# Reading a minibinder's interface with ThiS, swap by swap

A leucine just short of the C-terminal pair of glycines is the landmark of this site on ThiS, a thiamine biosynthesis protein from Pseudomonadota. Its partner here is a 90-residue minibinder. All the structures and outcomes below are computed, and none has been checked by experiment.

Target sequence: MPRIAFTTHLEALGPVDPTPYAARTVDELLKAVAADYPRITAYVLDDQRRVRKHIAIFVDDVMQPRETALATLLDDDSEVYVMQALSGG

Starting binder: PNYTEEEVEFNLKVLLKIAKRRIKRKKKAGMSKGAIRKKVLKEMEKVFKQFFPDLNIKELVEILKEAIKDEDYDEDEVAEKMMEAVRKQQ

Here is the predicted structure of the unmutated complex.
């Protein structure tokens, strides 16, 4: 199962330590995490389910373009990291 | 208002750890040292532009370029150098 972690600045919103969830895309992963941490959806995504401007999603340490991040395919070794960028105040 | 200096420094430390992990992954994949440095610099420049769009990130990239000559750089020391550059723009 792919694993997901949030930065320590985001400890109240999602798991800080890499935590496995069953998912084949970043979108599925975020939905699975949201079952445990319901506030992450509004934090990461706008009301049209687009990744917010100030959020960065890394897969295996590669930052994903915001527009396509949710569709990124994951495998069982994938490490997903979510952090807050300081962009676009 | 802008994010605090502490928040900027925290993000810089995280990004510097990511850069070091990218170097290690590419080394395991058999890339040469020169190719690793060139590719990691390009990748991290894009990341810096996205994370700090209101900053001139040119000096941050230059500091990273020097730091990655030592693949086991100290993230805290490099982040402190980058913070000096950030403060000069403020």
């Amino acid at each position: 199962m792919p694993r997901i972690a949030f930065t320590t600045h985001l400890e109240a919103l999602g798991p800080v330590d890499p935590t496995p969830y069953a998912a084949r895309t970043v979108d599925e992963l975020l939905k699975a995490v949201a079952a445990d941490y319901p506030r992450i959806t509004a934090y990461v995504l706008d009301d049209q389910r687009r990744v917010r401007k100030h959020i960065a999603i890394f897969v295996d340490d590669v930052m994903q373009p915001r527009e396509t991040a949710l569709a990124t395919l994951l495998d069982d070794d994938s490490e997903v990291y979510v952090m807050q960028a300081l962009s676009g105040g | 208002p802008n994010y605090t200096e502490e928040e900027v420094e925290f993000n810089l430390k995280v990004l510097l750890k990511i850069a070091k992990r990218r170097i290690k992954r590419k080394k395991k994949a058999g890339m040469s040292k020169g190719a690793i440095r060139k590719k990691v610099l390009k990748e991290m420049e894009k990341v810096f532009k996205q994370f700090f769009p209101d900053l001139n990130i040119k000096e941050l990239v230059e500091i990273l370029k020097e730091a990655i000559k030592d693949e086991d750089y100290d993230e805290d020391e490099v982040a402190e150098k980058m913070m000096e550059a950030v403060r000069k723009q403020q």

That leucine, target L86, is surrounded by binder Y3, E7, V8 and F52. The binder's first helix runs past target H9, across the strand residues M83 and F58, and on to an acidic loop holding D60 and D61. Its second helix meets target A56, M63 and A85. Each design is made from the running best and compared with it, beginning with this starting binder.

## Design 1: F51->M

Can F51->M be regarded as beneficial for engagement of the target?

Prediction: Yes, it is highly beneficial, and this design becomes the running best.

In the second helix, binder F51 lies against target A56, F58, M63, M83 and A85. Methionine gives up F58 and M63 but keeps the others, along with a backbone-to-backbone hydrogen bond to target L86. Binder Y3 also reaches target S87. A flexible, nonpolar chain may fit here more comfortably than a rigid ring.

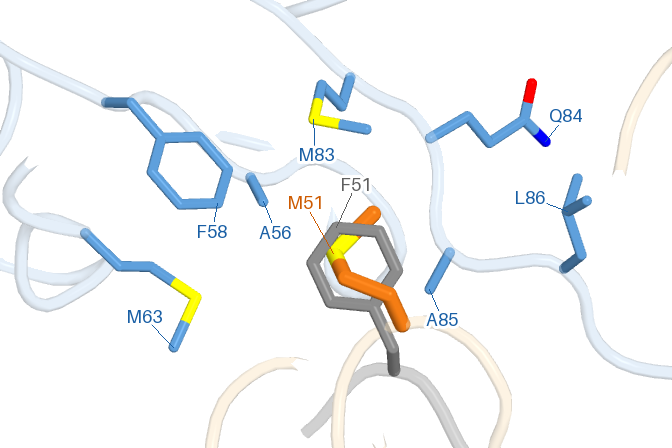
F51->M, with the old side chain in gray, the new in orange, and target residues including A56, M83 and A85 in blue. The close-ups each come from a single predicted structure, whose polar contacts are dashed; the description keeps to bonds found in a majority of the models.

## Design 2: E7->Q, I18->N and V47->I

Is binding diminished in the variant with E7->Q, I18->N and V47->I?

Prediction: Yes, greatly diminished, and the swaps are dropped.

In the first helix, Q7 loses the hydrogen bond that glutamate makes to target H9, and N18 loses isoleucine's contact with target F58. In the second, I47 keeps target F58 and adds M63. Either loss could matter, but the three effects cannot be separated.

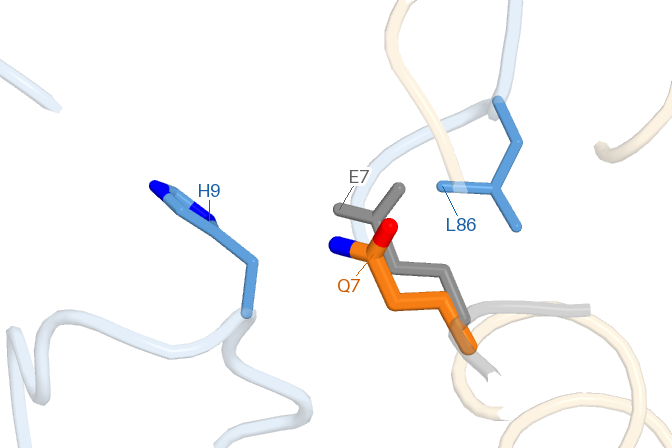
E7->Q beside target H9 and L86.

## Design 3: Y3->M

Can you tell whether Y3->M damages the interface?

Prediction: Yes, binding likely suffers badly, so Y3 stays.

From the binder's opening loop, tyrosine covers target L86, S87 and G88. Methionine misses G88, although binder V14 gains target Y81. The broad ring may steady the target's tail better than a slender chain can.

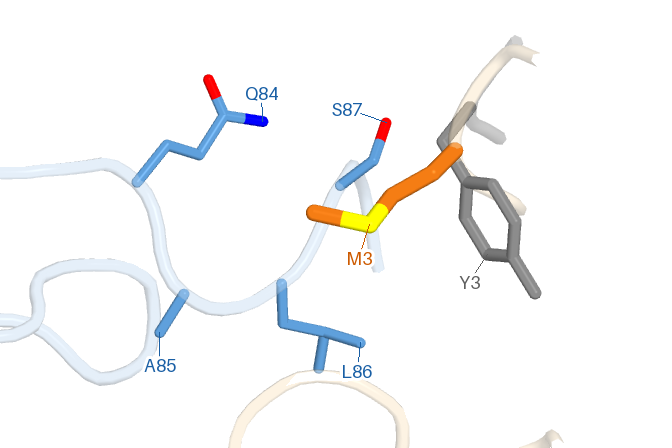
Y3->M near target L86 and S87, with the old binder laid onto the new pose.

## Design 4: M51->E

Does M51->E weaken the interaction between binder and target?

Prediction: Yes, it weakens it severely, and M51 is retained.

Methionine sits among target A56, M83 and A85, all nonpolar. The glutamate variant cannot be placed reliably, so its contacts are unknown. A likely problem is the cost of stripping water from a charge that finds no partner.

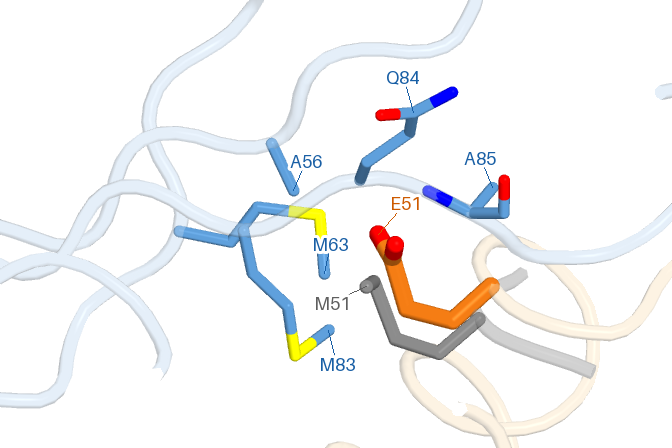
M51->E with target A56, M63, M83, Q84 and A85.

## Design 5: M51->V

Can M51->V be counted as helpful for engaging the target?

Prediction: No, it is detrimental, and the running best stands.

Valine preserves the contact with target M83 and the backbone hydrogen bond to L86, but falls short of A56 and A85. Binder D54 picks up target G88. Although suitably nonpolar, valine may be too small to fill this space.

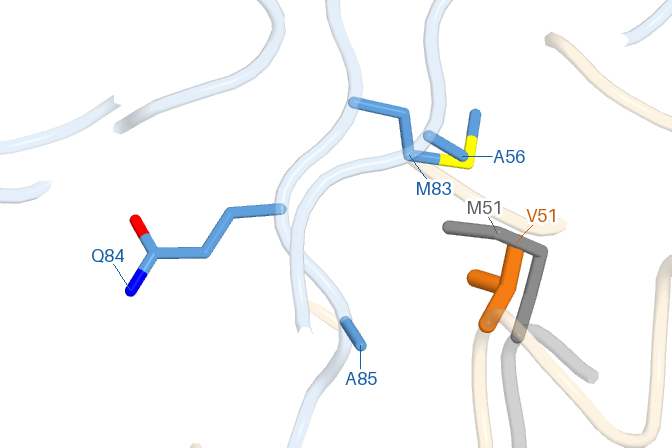
M51->V facing target A56, M83, Q84 and A85.

## Design 6: N2->T and M51->Y

Is binding reduced in the variant carrying N2->T and M51->Y?

Prediction: Yes, sharply reduced, and neither swap is kept.

Beforehand, binder N2 in the opening loop only grazes target S87 to G89, while M51 nestles against target A56, M83 and A85. No trustworthy arrangement emerges for the variant. A bulky, polar-tipped ring at 51 is a reasonable suspect, given how phenylalanine fares, but threonine may contribute.

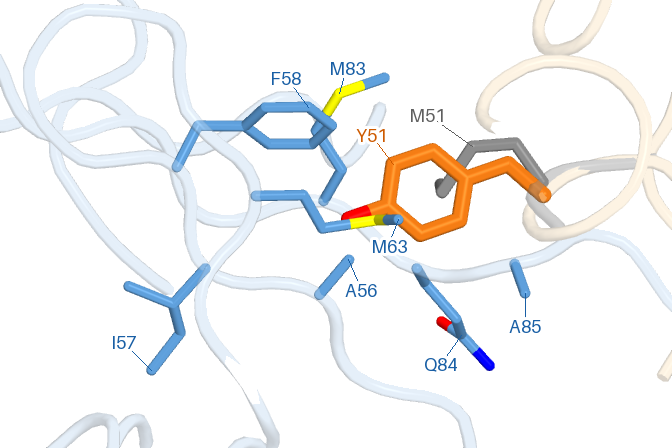
M51->Y laid onto the earlier design's pose, near target A56, F58, M63 and M83.

## Design 7: V8->M and I18->K

Could you say whether V8->M with I18->K damages the interface?

Prediction: No, the pair likely benefits binding, and both enter the running best.

Both lie in the first helix, where position 8 touches target L86 before and after. K18 keeps isoleucine's contacts with target F58 and D61, adds Y81 and forms a salt bridge with D61. Lysine seems suited to this border, offering a hydrocarbon stem to the rings and a positive tip to the acid, though this design does not isolate it.

Nearby, binder V14 gains target Y81, L15 gains target F58, and R25 hydrogen-bonds to the backbone of target D60. Binder F10 leaves target T7.

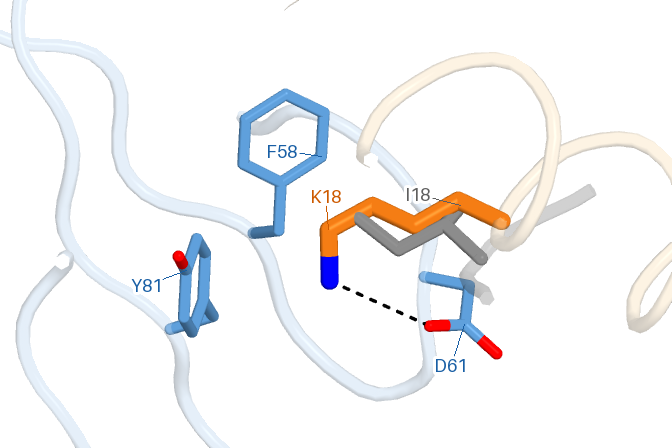
I18->K among target F58, D61 and Y81.

## Design 8: V47->F and D54->L

Do V47->F and D54->L weaken the interaction?

Prediction: Yes, they weaken it drastically, and both are discarded.

Binder V47 rests on target F58 and M63. D54, in the loop after the second helix, hydrogen-bonds to target S87 and the backbone of G88 and G89. The variant's placement is uncertain. Phenylalanine might crowd the interface, and a leucine side chain cannot form hydrogen bonds, so either could be responsible.

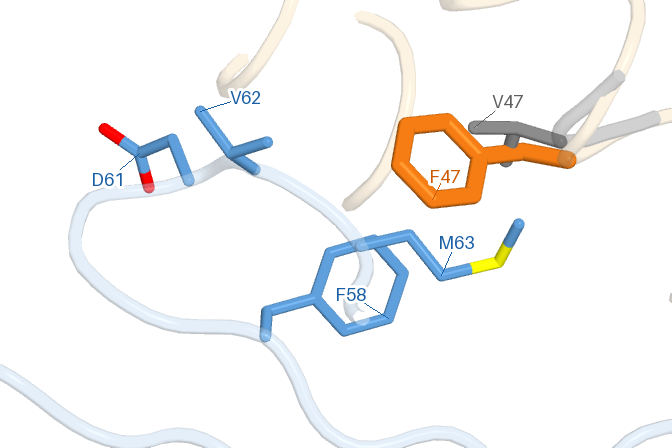
V47->F laid onto the earlier design's pose, beside target F58, D61, V62 and M63.

## Design 9: M8->L and R21->K

Can M8->L with R21->K be considered beneficial for binding?

Prediction: No, the pair is inconsequential and is not carried forward.

Leucine at 8 still meets target L86. In the first helix, K21 touches target D61 but lacks arginine's salt bridge, and binder M51 gains target Q84. That bridge appears dispensable here, perhaps because binder K18 also pairs with the same aspartate.

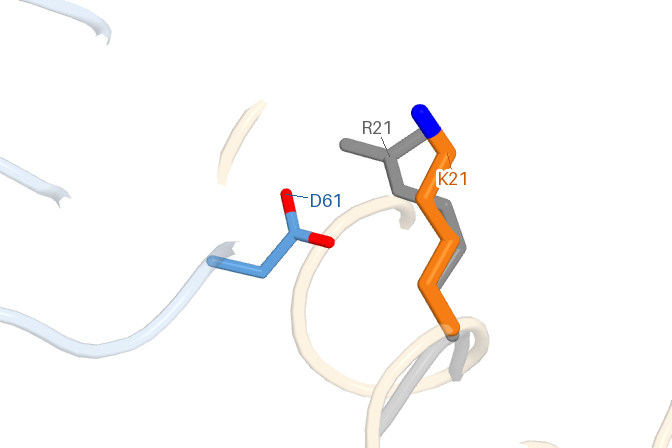
R21->K next to target D61.

## Design 10: V14->L and M51->L

Is binding diminished with V14->L and M51->L?

Prediction: Yes, by a wide margin, so V14 and M51 remain.

In the first helix, L14 meets target Y81 and M83 just as valine does. L51 keeps target M83 and A85 but loses the backbone hydrogen bond to L86. Binder Y3 and P53 part from target S87, and F52 from target L86, which binder E7 now touches. The hold on the tail appears disturbed, by either swap or both.

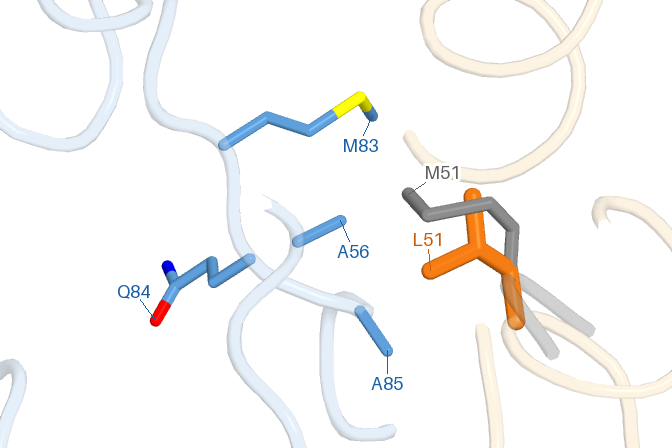
M51->L with target A56, M83, Q84 and A85.

## Design 11: K18->E

Would you be able to tell whether K18->E harms the interface?

Prediction: Yes, binding likely suffers heavily, and K18 stays.

Glutamate loses the salt bridge to target D61 and the contact with F58, keeping only Y81. The binder shifts: N11, V14 and L15 lose contacts on the target's strands, while E7 and F10 gain some on its tail. Repulsion from the target's acidic loop is the natural inference.

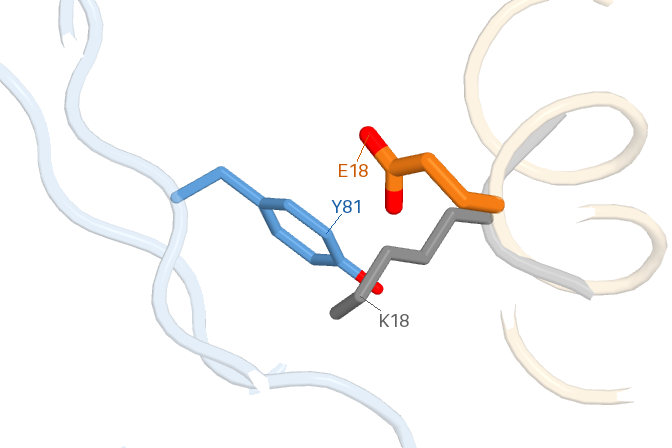
K18->E near target Y81, with the old binder laid onto the new pose.

## Design 12: Q50->F

Does Q50->F weaken the interaction with the target?

Prediction: No, the interaction tightens, and F50 joins the running best.

In the second helix, glutamine touches only target M63. Phenylalanine also spreads over target K53, H54, I55, A56 and A85. Binder E7 gains target L86, and M51 gains target Q84. A hydrophobic side chain probably covers the nonpolar surface around target A56 and M63 better than an amide does.

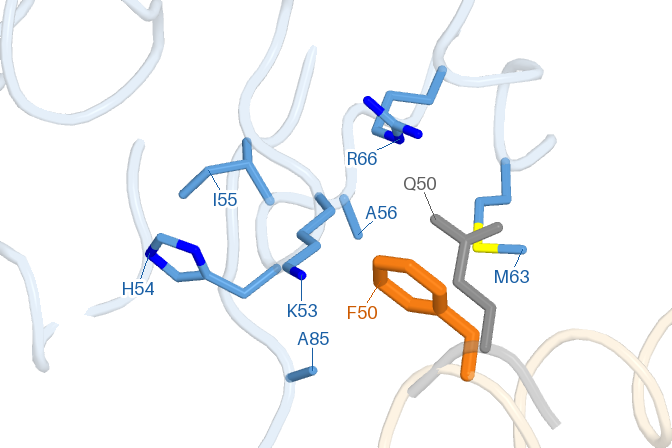
Q50->F with target residues including K53, H54, A56 and M63.

## Design 13: N2->S

Can N2->S be regarded as an aid to binding?

Prediction: No, it makes little difference, and N2 is kept.

Asparagine merely brushes the target's tail, whereas serine hydrogen-bonds to the backbone of target S87 and touches G88. A bond between two mobile chain ends may earn little, since water competes for both partners.

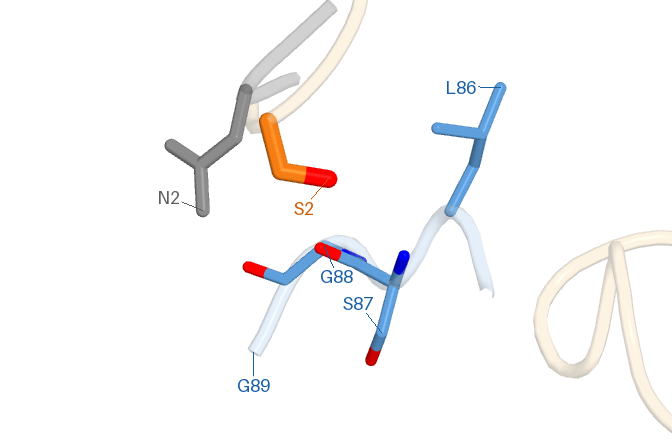
N2->S alongside target L86, S87, G88 and G89.

## Design 14: K46->F

Is binding lessened in the K46->F variant?

Prediction: No, it is undiminished, but no better, so the running best is unchanged.

In the second helix, lysine hardly reaches target M63. Phenylalanine settles against it, and binder D54 gains a hydrogen bond to target S87. The contacts do not explain why these additions bring no benefit.

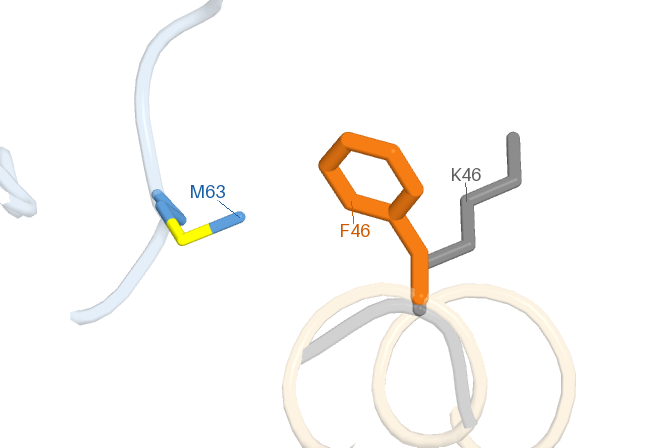
K46->F beside target M63.

## Design 15: E7->D, M8->V and R22->V

Can you judge whether E7->D, M8->V and R22->V together damage the interface?

Prediction: No, they likely benefit binding, and all three pass into the running best.

All sit in the first helix. The shorter D7 lets go of target L86 and adds a hydrogen bond to its contact with H9. Position 8, back to its starting valine, only skims target L86 either way. V22 keeps target D61 but drops V62, and binder P53 gains target L86. The histidine bond is a plausible contributor, but the credit belongs to the group.

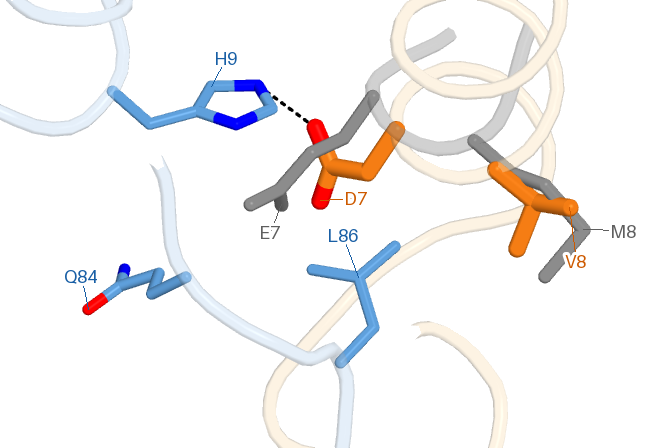
E7->D and M8->V with target H9, Q84 and L86.

## Design 16: M51->I

Does M51->I loosen the interaction?

Prediction: No, it is essentially unaffected, and M51 is carried on.

Isoleucine holds target M83 and the backbone bond to L86 while losing Q84 and A85. Binder P53 gains target A85 as F50 loses it, and V14 leaves target M83. Valine at 51 makes the same direct contacts yet fares worse than methionine, so isoleucine's extra bulk, or the swaps adopted since, may make the difference.

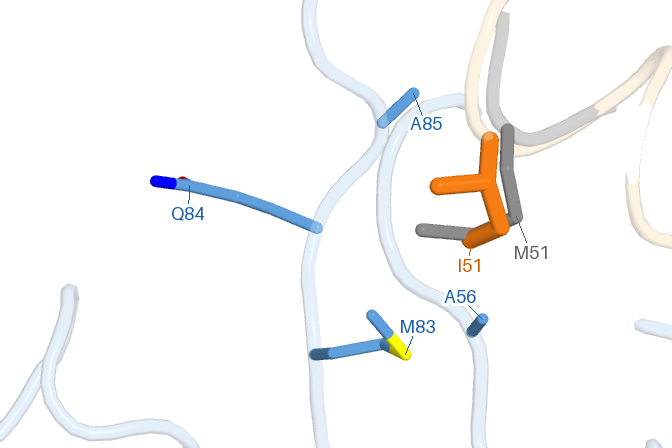
M51->I facing target A56, M83, Q84 and A85.

## Design 17: F50->L

Can F50->L be seen as beneficial for engaging the target?

Prediction: No, it is inconsequential, and F50 remains.

Leucine touches only target A56 and M63, giving up K53, H54, I55 and A85, while binder D54 gains target S87. This suggests that nonpolar cover of target A56 and M63 matters more than the ring's full reach.

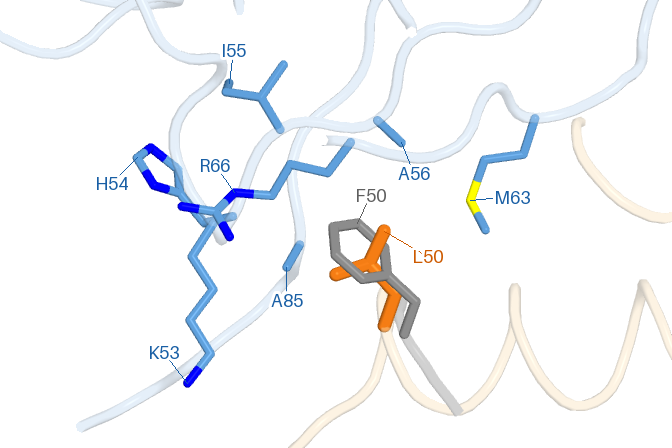
F50->L with target residues including K53, A56, M63 and A85.

## The overall best design

Design 15 is the best overall, predicted to bind far better than the start and with a confidently modelled interface. It differs from the start by E7->D, I18->K, R22->V, Q50->F and F51->M.

Final binder: PNYTEEDVEFNLKVLLKKAKRVIKRKKKAGMSKGAIRKKVLKEMEKVFKFMFPDLNIKELVEILKEAIKDEDYDEDEVAEKMMEAVRKQQ

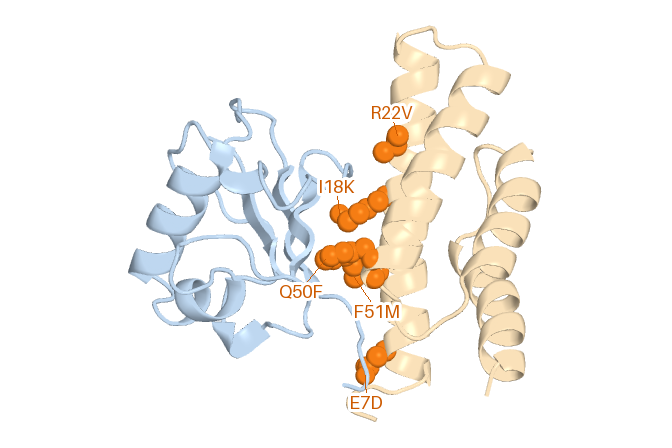
The whole final complex, with the target in pale blue, the binder in pale orange and side chains that differ from the start as orange spheres.

## What ThiS wants from a binder

At the center, the predictions favor a medium-sized nonpolar side chain at binder position 51, against target M83, with its backbone bonded to target L86. Methionine serves, as does isoleucine in the final setting, while phenylalanine, valine and glutamate do worse. Position 50 favors a hydrophobe, phenylalanine or leucine, over target A56 and M63.

Along the first helix, they favor lysine at 18, between target F58, Y81 and D61, and possibly an acid at 7 that can hydrogen-bond to target H9. Tyrosine at binder position 3 is preferred to methionine against the target's tail. Binder positions 8, 21 and 46 appear tolerant of the swaps tried, and position 2 accepts serine.

The predictions argue most clearly against a negative charge at 18 or 51. They also warn against V47->F with D54->L, V14->L with M51->L, N2->T with M51->Y, and the trio of E7->Q, I18->N and V47->I, without showing which member of each group does the harm.